Reading a minibinder interface, change by change

The target is a transcriptional regulator from Actinomycetes.

Target sequence: MSDFELSRSTAIDAPAPVVHALINDFHEWVAWSPWEGTDPALQRTYTGPSQGVGATYAWSGNRKAGRGSMRITDSTDREIGIRLEFLKPFKATNDVTFVLVPEGETTAVTWRMTGQRSAVMAAMNKVLHFDKMIGGDFDKGLRQLKARAEADQSA

Starting binder sequence: SPHLSRPARALINSIRKRLTVSILRIRAAQSDDPEEKAEIALIIKDVQRIYAAAARNDEDPDVVERKAKRAIAAGLFAQ

This is the structural model for those sequences.
């Protein structure tokens, strides 16, 4: 098993509490998630608190969307931690962290994912460059989060 | 790459296909979950189909790689 880390960052022209609210509530993710629209028939299940620590989101979809869940494990003004669990097609457990750094009326946001890879899955990444694809998804999600947060400010 | 010769494109695609299928077969063999094994078998069939089409159409390895990643990608959004 080997450790891996992926992160992407953006600057959002909105206060940190505005950005935090969009991440801390899984119901808000449909407005900005880079994976929204992958399966029009996606089954979504929300359990636990409506937002914040303990809030849980599970999805089940076609082979492209897969099956998994997210649970908020930590939520402060500056950081939201999420346990990400995948069930299909491959089981995996990853930790996700959103770091929010206020810079006046702007927020620097980092989307980080960490986990471990078996030697087999590390070899798969070397052949097909999955980290590049996931990083691109993070960039897309951060662009959409930026647009959503900034739209809330101008309304 | 658009600068690769036809023999070079075919070689890269062939090597990537063999490695990808071999890795998927090893991953399936390591699994104790019959449902996961069945999912990986379907992924292998999709990958083989993608590379067969690439050979017929002399496809750019970067394009084929994206198609192969998409065929496996549910695992990566799940990983």
């Amino acid at each position: 098993m080997s450790d891996f880390e992926l992160s992407r960052s953006t600057a959002i022209d909105a206060p940190a509490p505005v950005v935090h609210a969009l991440i801390n509530d899984f119901h808000e993710w449909v407005a900005w998630s880079p994976w929204e629209g992958t399966d029009p028939a996606l089954q979504r299940t929300y359990t636990g608190p409506s937002q914040g620590v303990g809030a849980t989101y599970a999805w089940s979809g076609n082979r492209k969307a897969g099956r998994g869940s997210m649970r908020i494990t930590d939520s402060t003004d500056r950081e939201i931690g999420i346990r990400l669990e995948f069930l299909k097609p491959f089981k995996a457990t990853n930790d996700v962290t959103f770091v929010l750094v206020p810079e006046g009326e702007t927020t620097a946001v980092t989307w980080r994912m960490t986990g471990q890879r078996s030697a087999v899955m590390a070899a798969m990444n070397k052949v097909l460059h999955f980290d590049k694809m996931i990083g691109g998804d993070f960039d897309k999600g951060l662009r959409q989060l930026k647009a959503r947060a900034e739209a809330d400010q101008s309304a | 790459s658009p600068h690769l010769s036809r023999p070079a494109r075919a070689l890269i695609n062939s090597i990537r296909k063999r490695l990808t299928v071999s890795i998927l077969r090893i991953r399936a063999a390591q699994s104790d979950d019959p449902e996961e094994k069945a999912e990986i078998a379907l992924i292998i069939k999709d990958v083989q189909r993608i590379y067969a089409a690439a050979a017929r159409n002399d496809e750019d390895p970067d394009v084929v790689e994206r198609k192969a990643k998409r065929a496996i990608a549910a695992g990566l959004f799940a990983q």

All structures and outcomes here are computed, so each verdict rests on a modelled interface and not on an experiment.

With the starting binder as the current lead, what does the change Ile43→Glu do?

Prediction: The modelled interface is about as good as before, and the lead stays. Binder Ile43, on helix 2, rests against target Pro89 and Phe90, whereas glutamate only grazes target Arg63. New contacts, including a salt bridge from binder Glu39 to that arginine, may offset the losses.

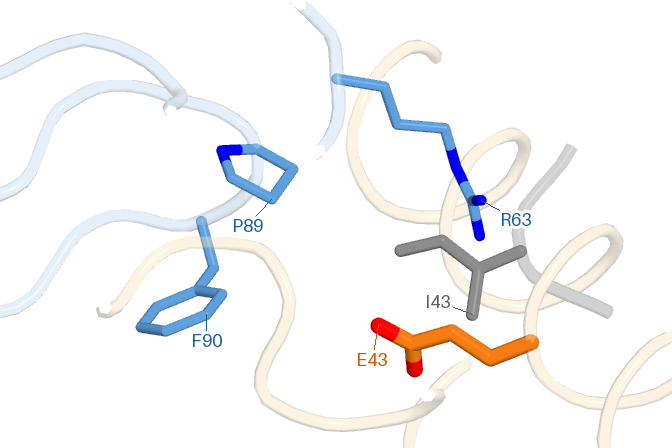
Ile43→Glu beside target Arg63, Pro89 and Phe90, with the old side chain gray, the new one orange and target residues blue. Here and below, any dashes link polar atoms that lie close in one sampled model; the description keeps to bonds found in a majority of the models.

What happens with Lys69→Gln, on the binder's third helix?

Prediction: The design is predicted to bind far more tightly and becomes the current lead. Both side chains lie against target Leu128, Phe130 and Met133 and hydrogen-bond to the Leu128 backbone; glutamine also bonds to the backbone of target His129. A neutral amide probably suits this hydrophobic patch because it can donate hydrogen bonds without burying a charge.

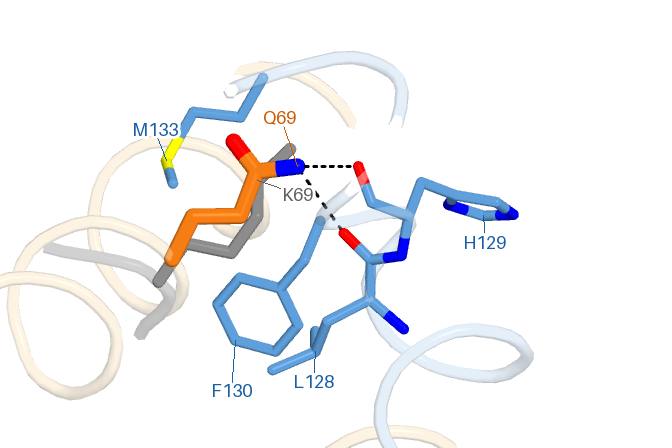
Lys69→Gln with target Leu128, His129, Phe130 and Met133.

How does Arg27→Gln + Gln69→Glu compare with this new lead?

Prediction: The modelled interface deteriorates sharply, and neither change is kept. Binder residue 27 still meets target Phe90 but loses Met121. Binder Glu69 stays in its patch without the backbone hydrogen bonds, which a charged carboxylate cannot donate. That is a plausible cause, though either change could contribute.

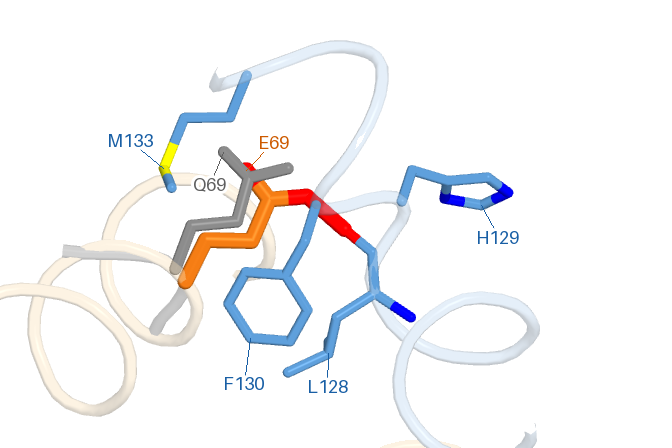
Gln69→Glu with target Leu128, His129, Phe130 and Met133.

What would you expect from Glu39→Asp + Leu42→Ala?

Prediction: Expected binding hardly moves, so the lead stands. Binder residue 39 trades contact with target Pro89 for a salt bridge to target Lys88, and alanine at 42 still reaches target Arg63. Together, the shorter side chains appear adequate.

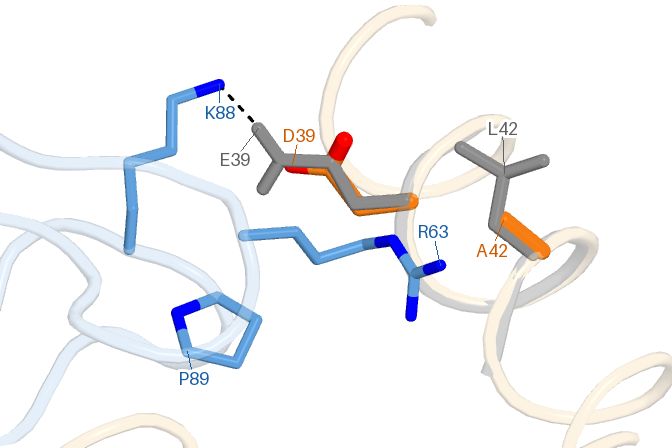
Glu39→Asp + Leu42→Ala near target Arg63, Lys88 and Pro89.

How does the binder fare with Glu65→Phe?

Prediction: It is less likely to bind, by the model, and the change is dropped. Binder Glu65 lies against target Leu128 and His129 and hydrogen-bonds to the histidine. Phenylalanine keeps both neighbours and adds target Val127, but cannot make that bond, and binder Leu19 loses Val127. The added hydrophobic surface apparently fails to repay these losses.

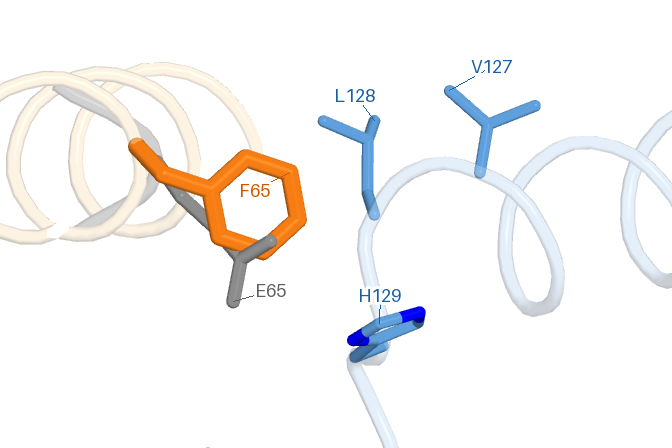
Glu65→Phe beside target Val127, Leu128 and His129.

What follows from Arg16→Trp + Ala74→Glu?

Prediction: This design is predicted to bind far more weakly and is set aside. In the lead, binder Arg16 skims target Val127 and His129, while binder Ala74 sits against target Lys64. The model cannot place the changed binder reliably, so there are no new contacts to interpret and neither change can be singled out.

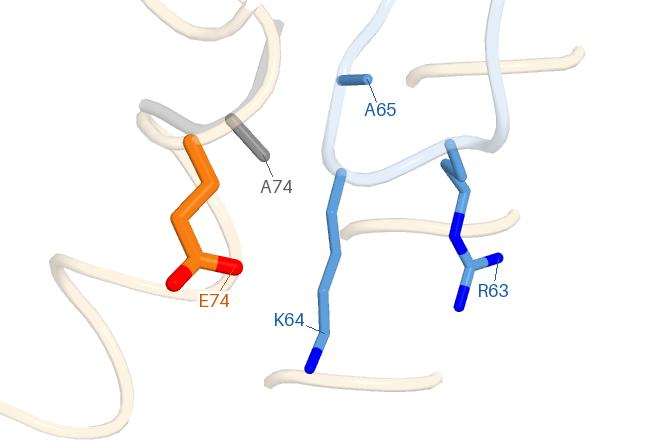
Ala74→Glu with target Arg63, Lys64 and Ala65.

In the binder's tail, what does Leu76→Phe do?

Prediction: The modelled interface comes out about even, leaving the lead in place. Leucine only brushes target Phe86, whereas phenylalanine settles against target Trp35, Leu84 and Phe86. The ring finds hydrophobic company, but the contacts do not explain why it brings no gain.

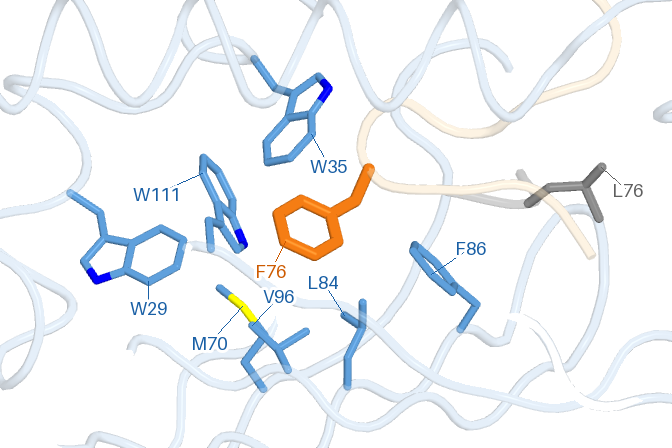
Leu76→Phe, with the old binder laid onto the new pose, among target residues including Trp35, Leu84 and Phe86.

Where does Ile43→Thr + Ala78→Leu leave the design?

Prediction: It is about as likely to bind, by the model, and is not carried forward. Binder residue 43 gives up target Pro89 and Phe90 for a hydrogen bond to target Arg63. Leucine at 78 leans on target Trp35, which alanine scarcely reaches. The changes may cancel, or each may matter little.

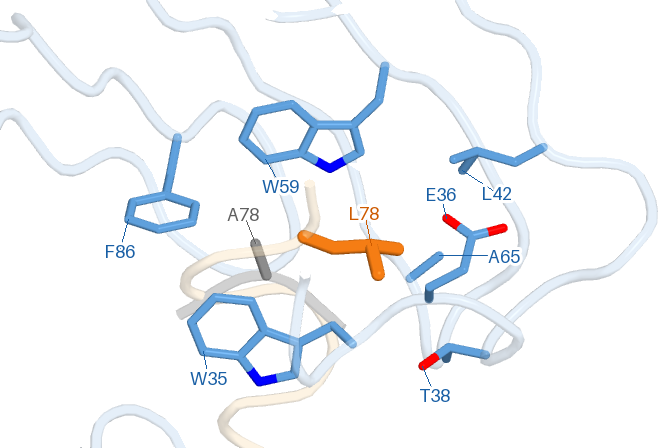
Ala78→Leu among target residues including Trp35, Trp59, Ala65 and Phe86.

What about Arg16→Lys + Ala74→Gly?

Prediction: The modelled interface improves, and this design becomes the current lead, with Gln69 retained. Binder Lys16 skims target Val127 and His129 much as arginine does, and Gly74 has less contact with target Lys64 than alanine has. The contacts do not explain the gain. Glycine may let the tail bend more comfortably, but neither change is tested alone.

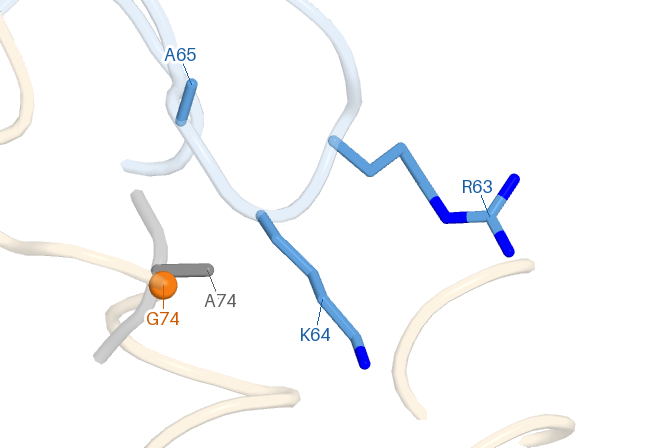
Ala74→Gly with target Arg63, Lys64 and Ala65.

How does this lead respond to Ile40→Lys + Leu42→Gln?

Prediction: Weaker binding is predicted, and the pair is dropped. Binder residue 40 still meets target Phe90, but residue 42 nearly lets go of target Arg63. New salt bridges form elsewhere, to target Lys88 and Lys91, yet seem not to compensate for making two hydrophobic side chains polar.

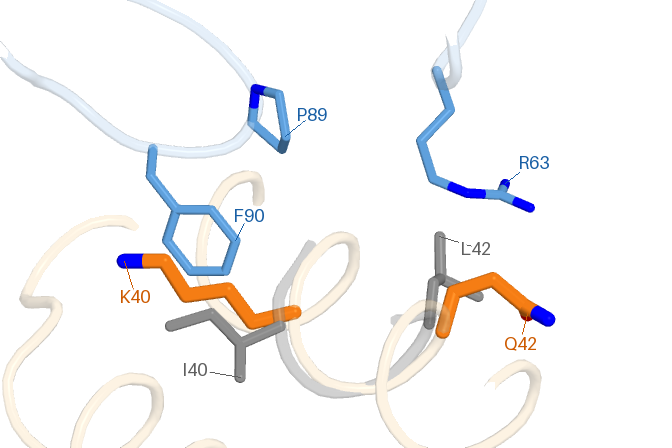
Ile40→Lys + Leu42→Gln near target Arg63, Pro89 and Phe90.

What is the effect of Ile23→Leu + Ser31→Thr?

Prediction: The modelled interface holds steady, as does the lead. Leucine at binder position 23 covers target Val120, Ala123 and Met124 just as isoleucine does, consistent with their similar size and chemistry. Neither side chain at 31 makes lasting contact with the target.

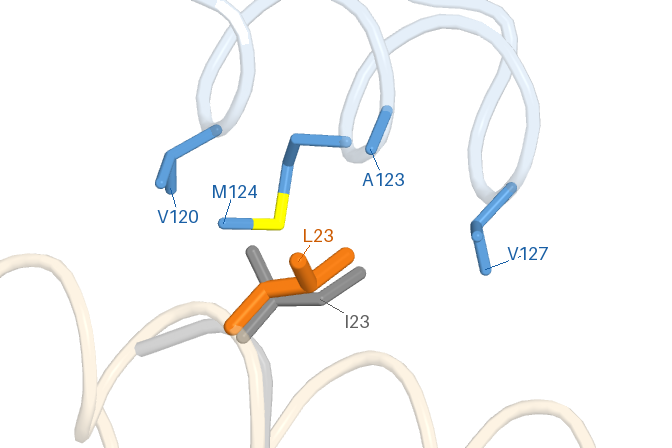
Ile23→Leu against target Val120, Ala123, Met124 and Val127.

What would Arg70→Trp do on helix 3?

Prediction: The modelled interface deteriorates, so arginine stays. Binder Arg70 lies along target Met133 and forms a salt bridge with target Asp137. Tryptophan loses both and meets target Lys64 instead. The site seems suited to arginine's long stem and positively charged tip.

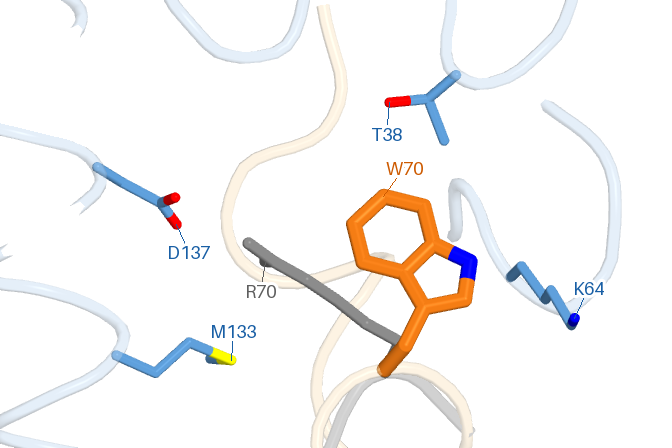
Arg70→Trp with target Thr38, Lys64, Met133 and Asp137.

Back in the tail, how does Leu76→Ala turn out?

Prediction: Computed binding is essentially unchanged, and the lead is kept. Binder Leu76 now touches target Phe86 and Ile134, and alanine retains only Phe86. With both a larger and a smaller replacement making little difference, this position appears tolerant of size.

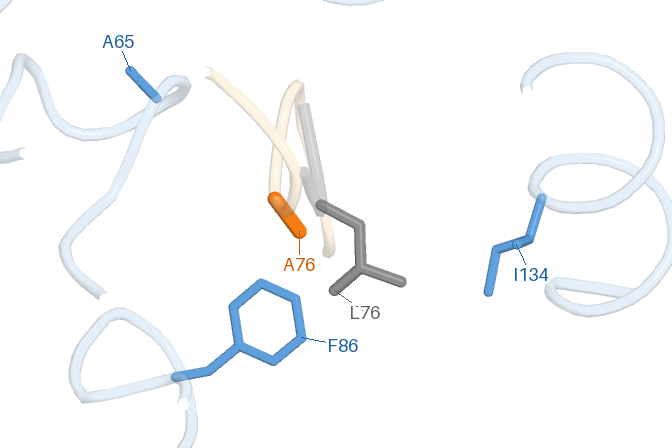
Leu76→Ala near target Ala65, Phe86 and Ile134.

What do you make of Ile23→Tyr + Ala78→Gln?

Prediction: By the model, the design is much less likely to bind, and it is set aside. The binder shifts on the target. Its residue 23 leaves target Val120 and Ala123 for Met121, Leu128 and Phe130, keeping Met124, while binder Leu19 loses target Val127. Binder Gln78 adds target Trp35 and Trp59 to alanine's contact with Ala65. Tyrosine's bulk may displace helix 1, although the two effects cannot be separated.

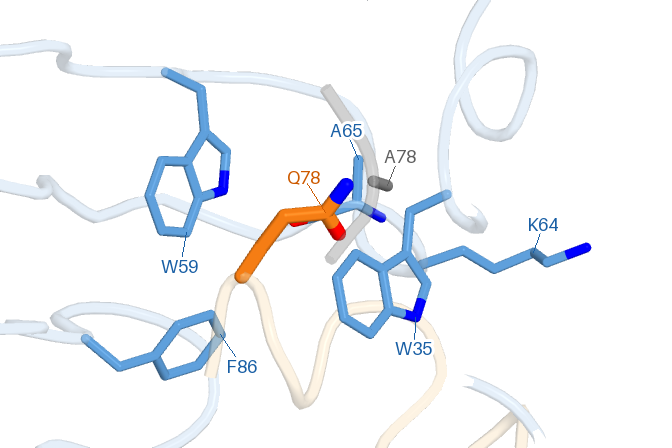
Ala78→Gln, with the old binder laid onto the new pose, near target Trp35, Trp59, Lys64, Ala65 and Phe86.

And Leu24→Phe, on the binder's first helix?

Prediction: The design is predicted to bind more weakly, so leucine remains. Phenylalanine keeps leucine's contact with target Met124 and adds target Phe90, but binder Ile72 loses Phe90 and binder Ile43 loses target Pro89. The larger ring probably crowds a cluster that already fits.

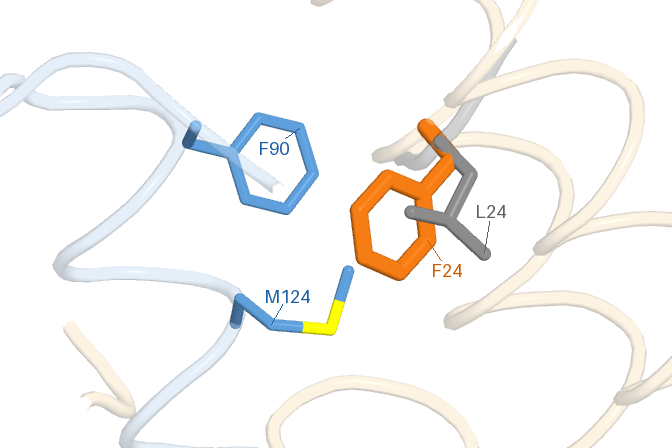
Leu24→Phe with target Phe90 and Met124.

At the binder's C terminus, what comes of Gln79→Trp?

Prediction: The modelled interface is neither clearly better nor worse, and the lead stands. Both residues touch target Trp35 and Met70 and make a backbone hydrogen bond to target Arg44. Tryptophan adds target Trp29, Val30, Ser33 and Tyr57, plus a backbone bond with target Gly37. Why so much extra contact earns nothing is unclear.

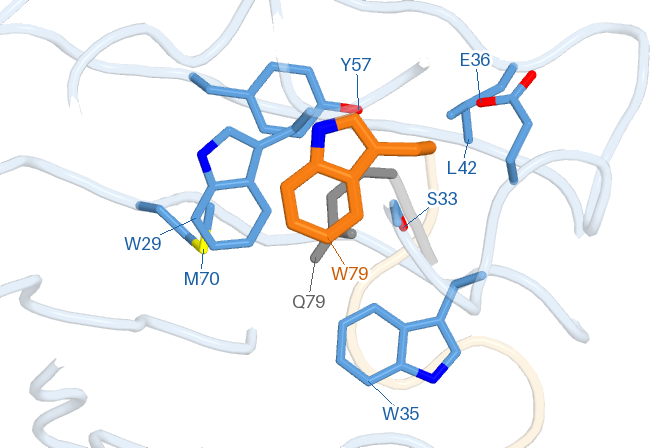
Gln79→Trp among target residues including Trp29, Ser33, Trp35, Tyr57 and Met70.

How does Gln69→Lys + Arg70→Lys compare with the current lead?

Prediction: Binding becomes less likely, by the model, and neither change is kept. Binder Lys69 matches glutamine's contacts here, including the backbone hydrogen bonds, so those bonds alone do not explain the earlier preference for glutamine. Binder Lys70 loses target Met133 and Asp137 and only grazes target Lys64. The cost could come from the charge at 69, the lost salt bridge at 70, or both.

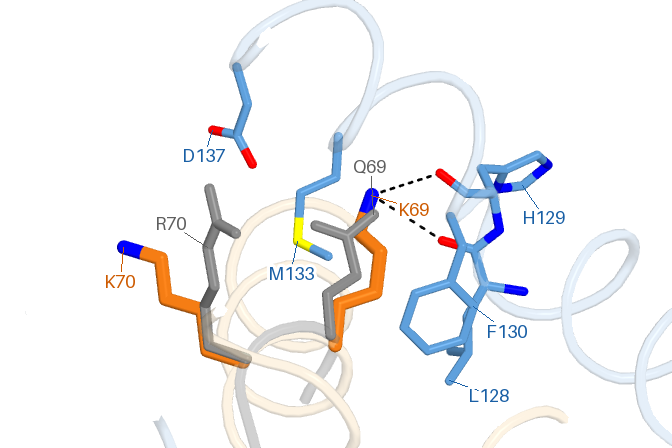
Gln69→Lys + Arg70→Lys with target Leu128, His129, Phe130, Met133 and Asp137.

What happens with Asp46→Leu + Gln69→Leu?

Prediction: The modelled interface deteriorates greatly, and the lead is unchanged. In the lead, binder Asp46 forms a salt bridge with target Arg63, and Gln69 bonds to the target backbone. A leucine side chain can do neither, which may explain the result, but the new binder's placement is too uncertain to show which loss matters.

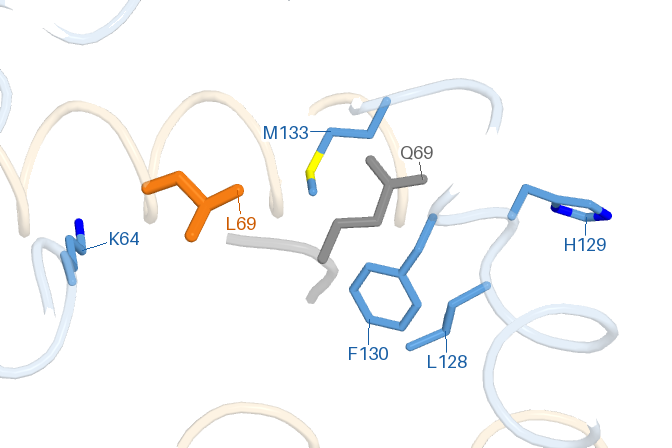
Gln69→Leu, with the variant laid onto the earlier design's pose, near target Lys64, Leu128, His129, Phe130 and Met133.

What would you expect from Arg18→Ala + Ala68→Val?

Prediction: Modelled binding stays about the same, and the pair is not adopted. Binder position 18 has no persistent target contact in either form. Valine at 68 meets target Leu128 as alanine does, suggesting room for a little extra bulk.

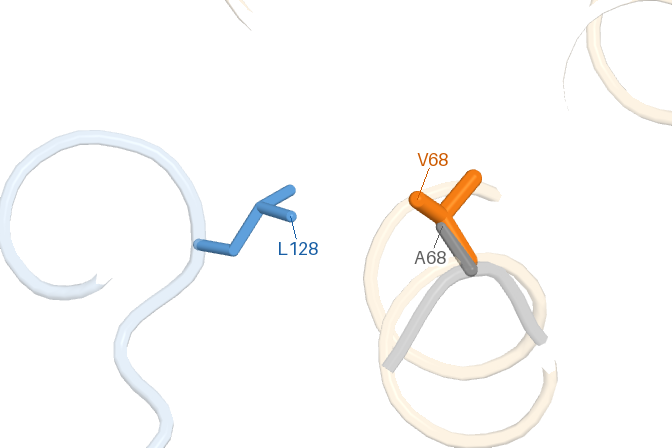
Ala68→Val beside target Leu128.

The best design overall carries Arg16→Lys + Lys69→Gln + Ala74→Gly and is predicted to bind far more tightly than the starting binder.

Final binder sequence: SPHLSRPARALINSIKKRLTVSILRIRAAQSDDPEEKAEIALIIKDVQRIYAAAARNDEDPDVVERKAQRAIAGGLFAQ

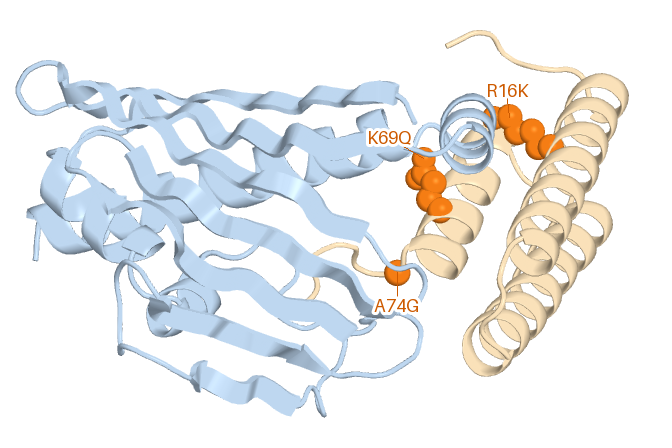
The whole final complex, with the target pale blue, the binder pale orange and side chains that differ from the start as orange spheres.

What, then, does this target want from a binder? The predictions most clearly favor glutamine at binder position 69, a neutral hydrogen-bond donor that reaches the backbone of target Leu128 and His129 amid hydrophobic side chains. Nearby, they favor binder Glu65 bonding to target His129 and binder Arg70 pairing with target Asp137. Support for binder Arg27, Asp46, Lys16 and Gly74, and for hydrophobic residues at 40 and 42, comes only from paired changes.

The predictions also favor medium-sized aliphatic side chains at binder positions 23 and 24, against the target helix bearing Val120 and Met124. Binder positions 43, 68, 76 and 79 look more tolerant, and enlarging side chains at the tail's end brings no clear predicted gain. What they argue against is an aromatic ring at 24, 65 or 70, probably also at 23, and a charged or purely hydrophobic side chain at 69.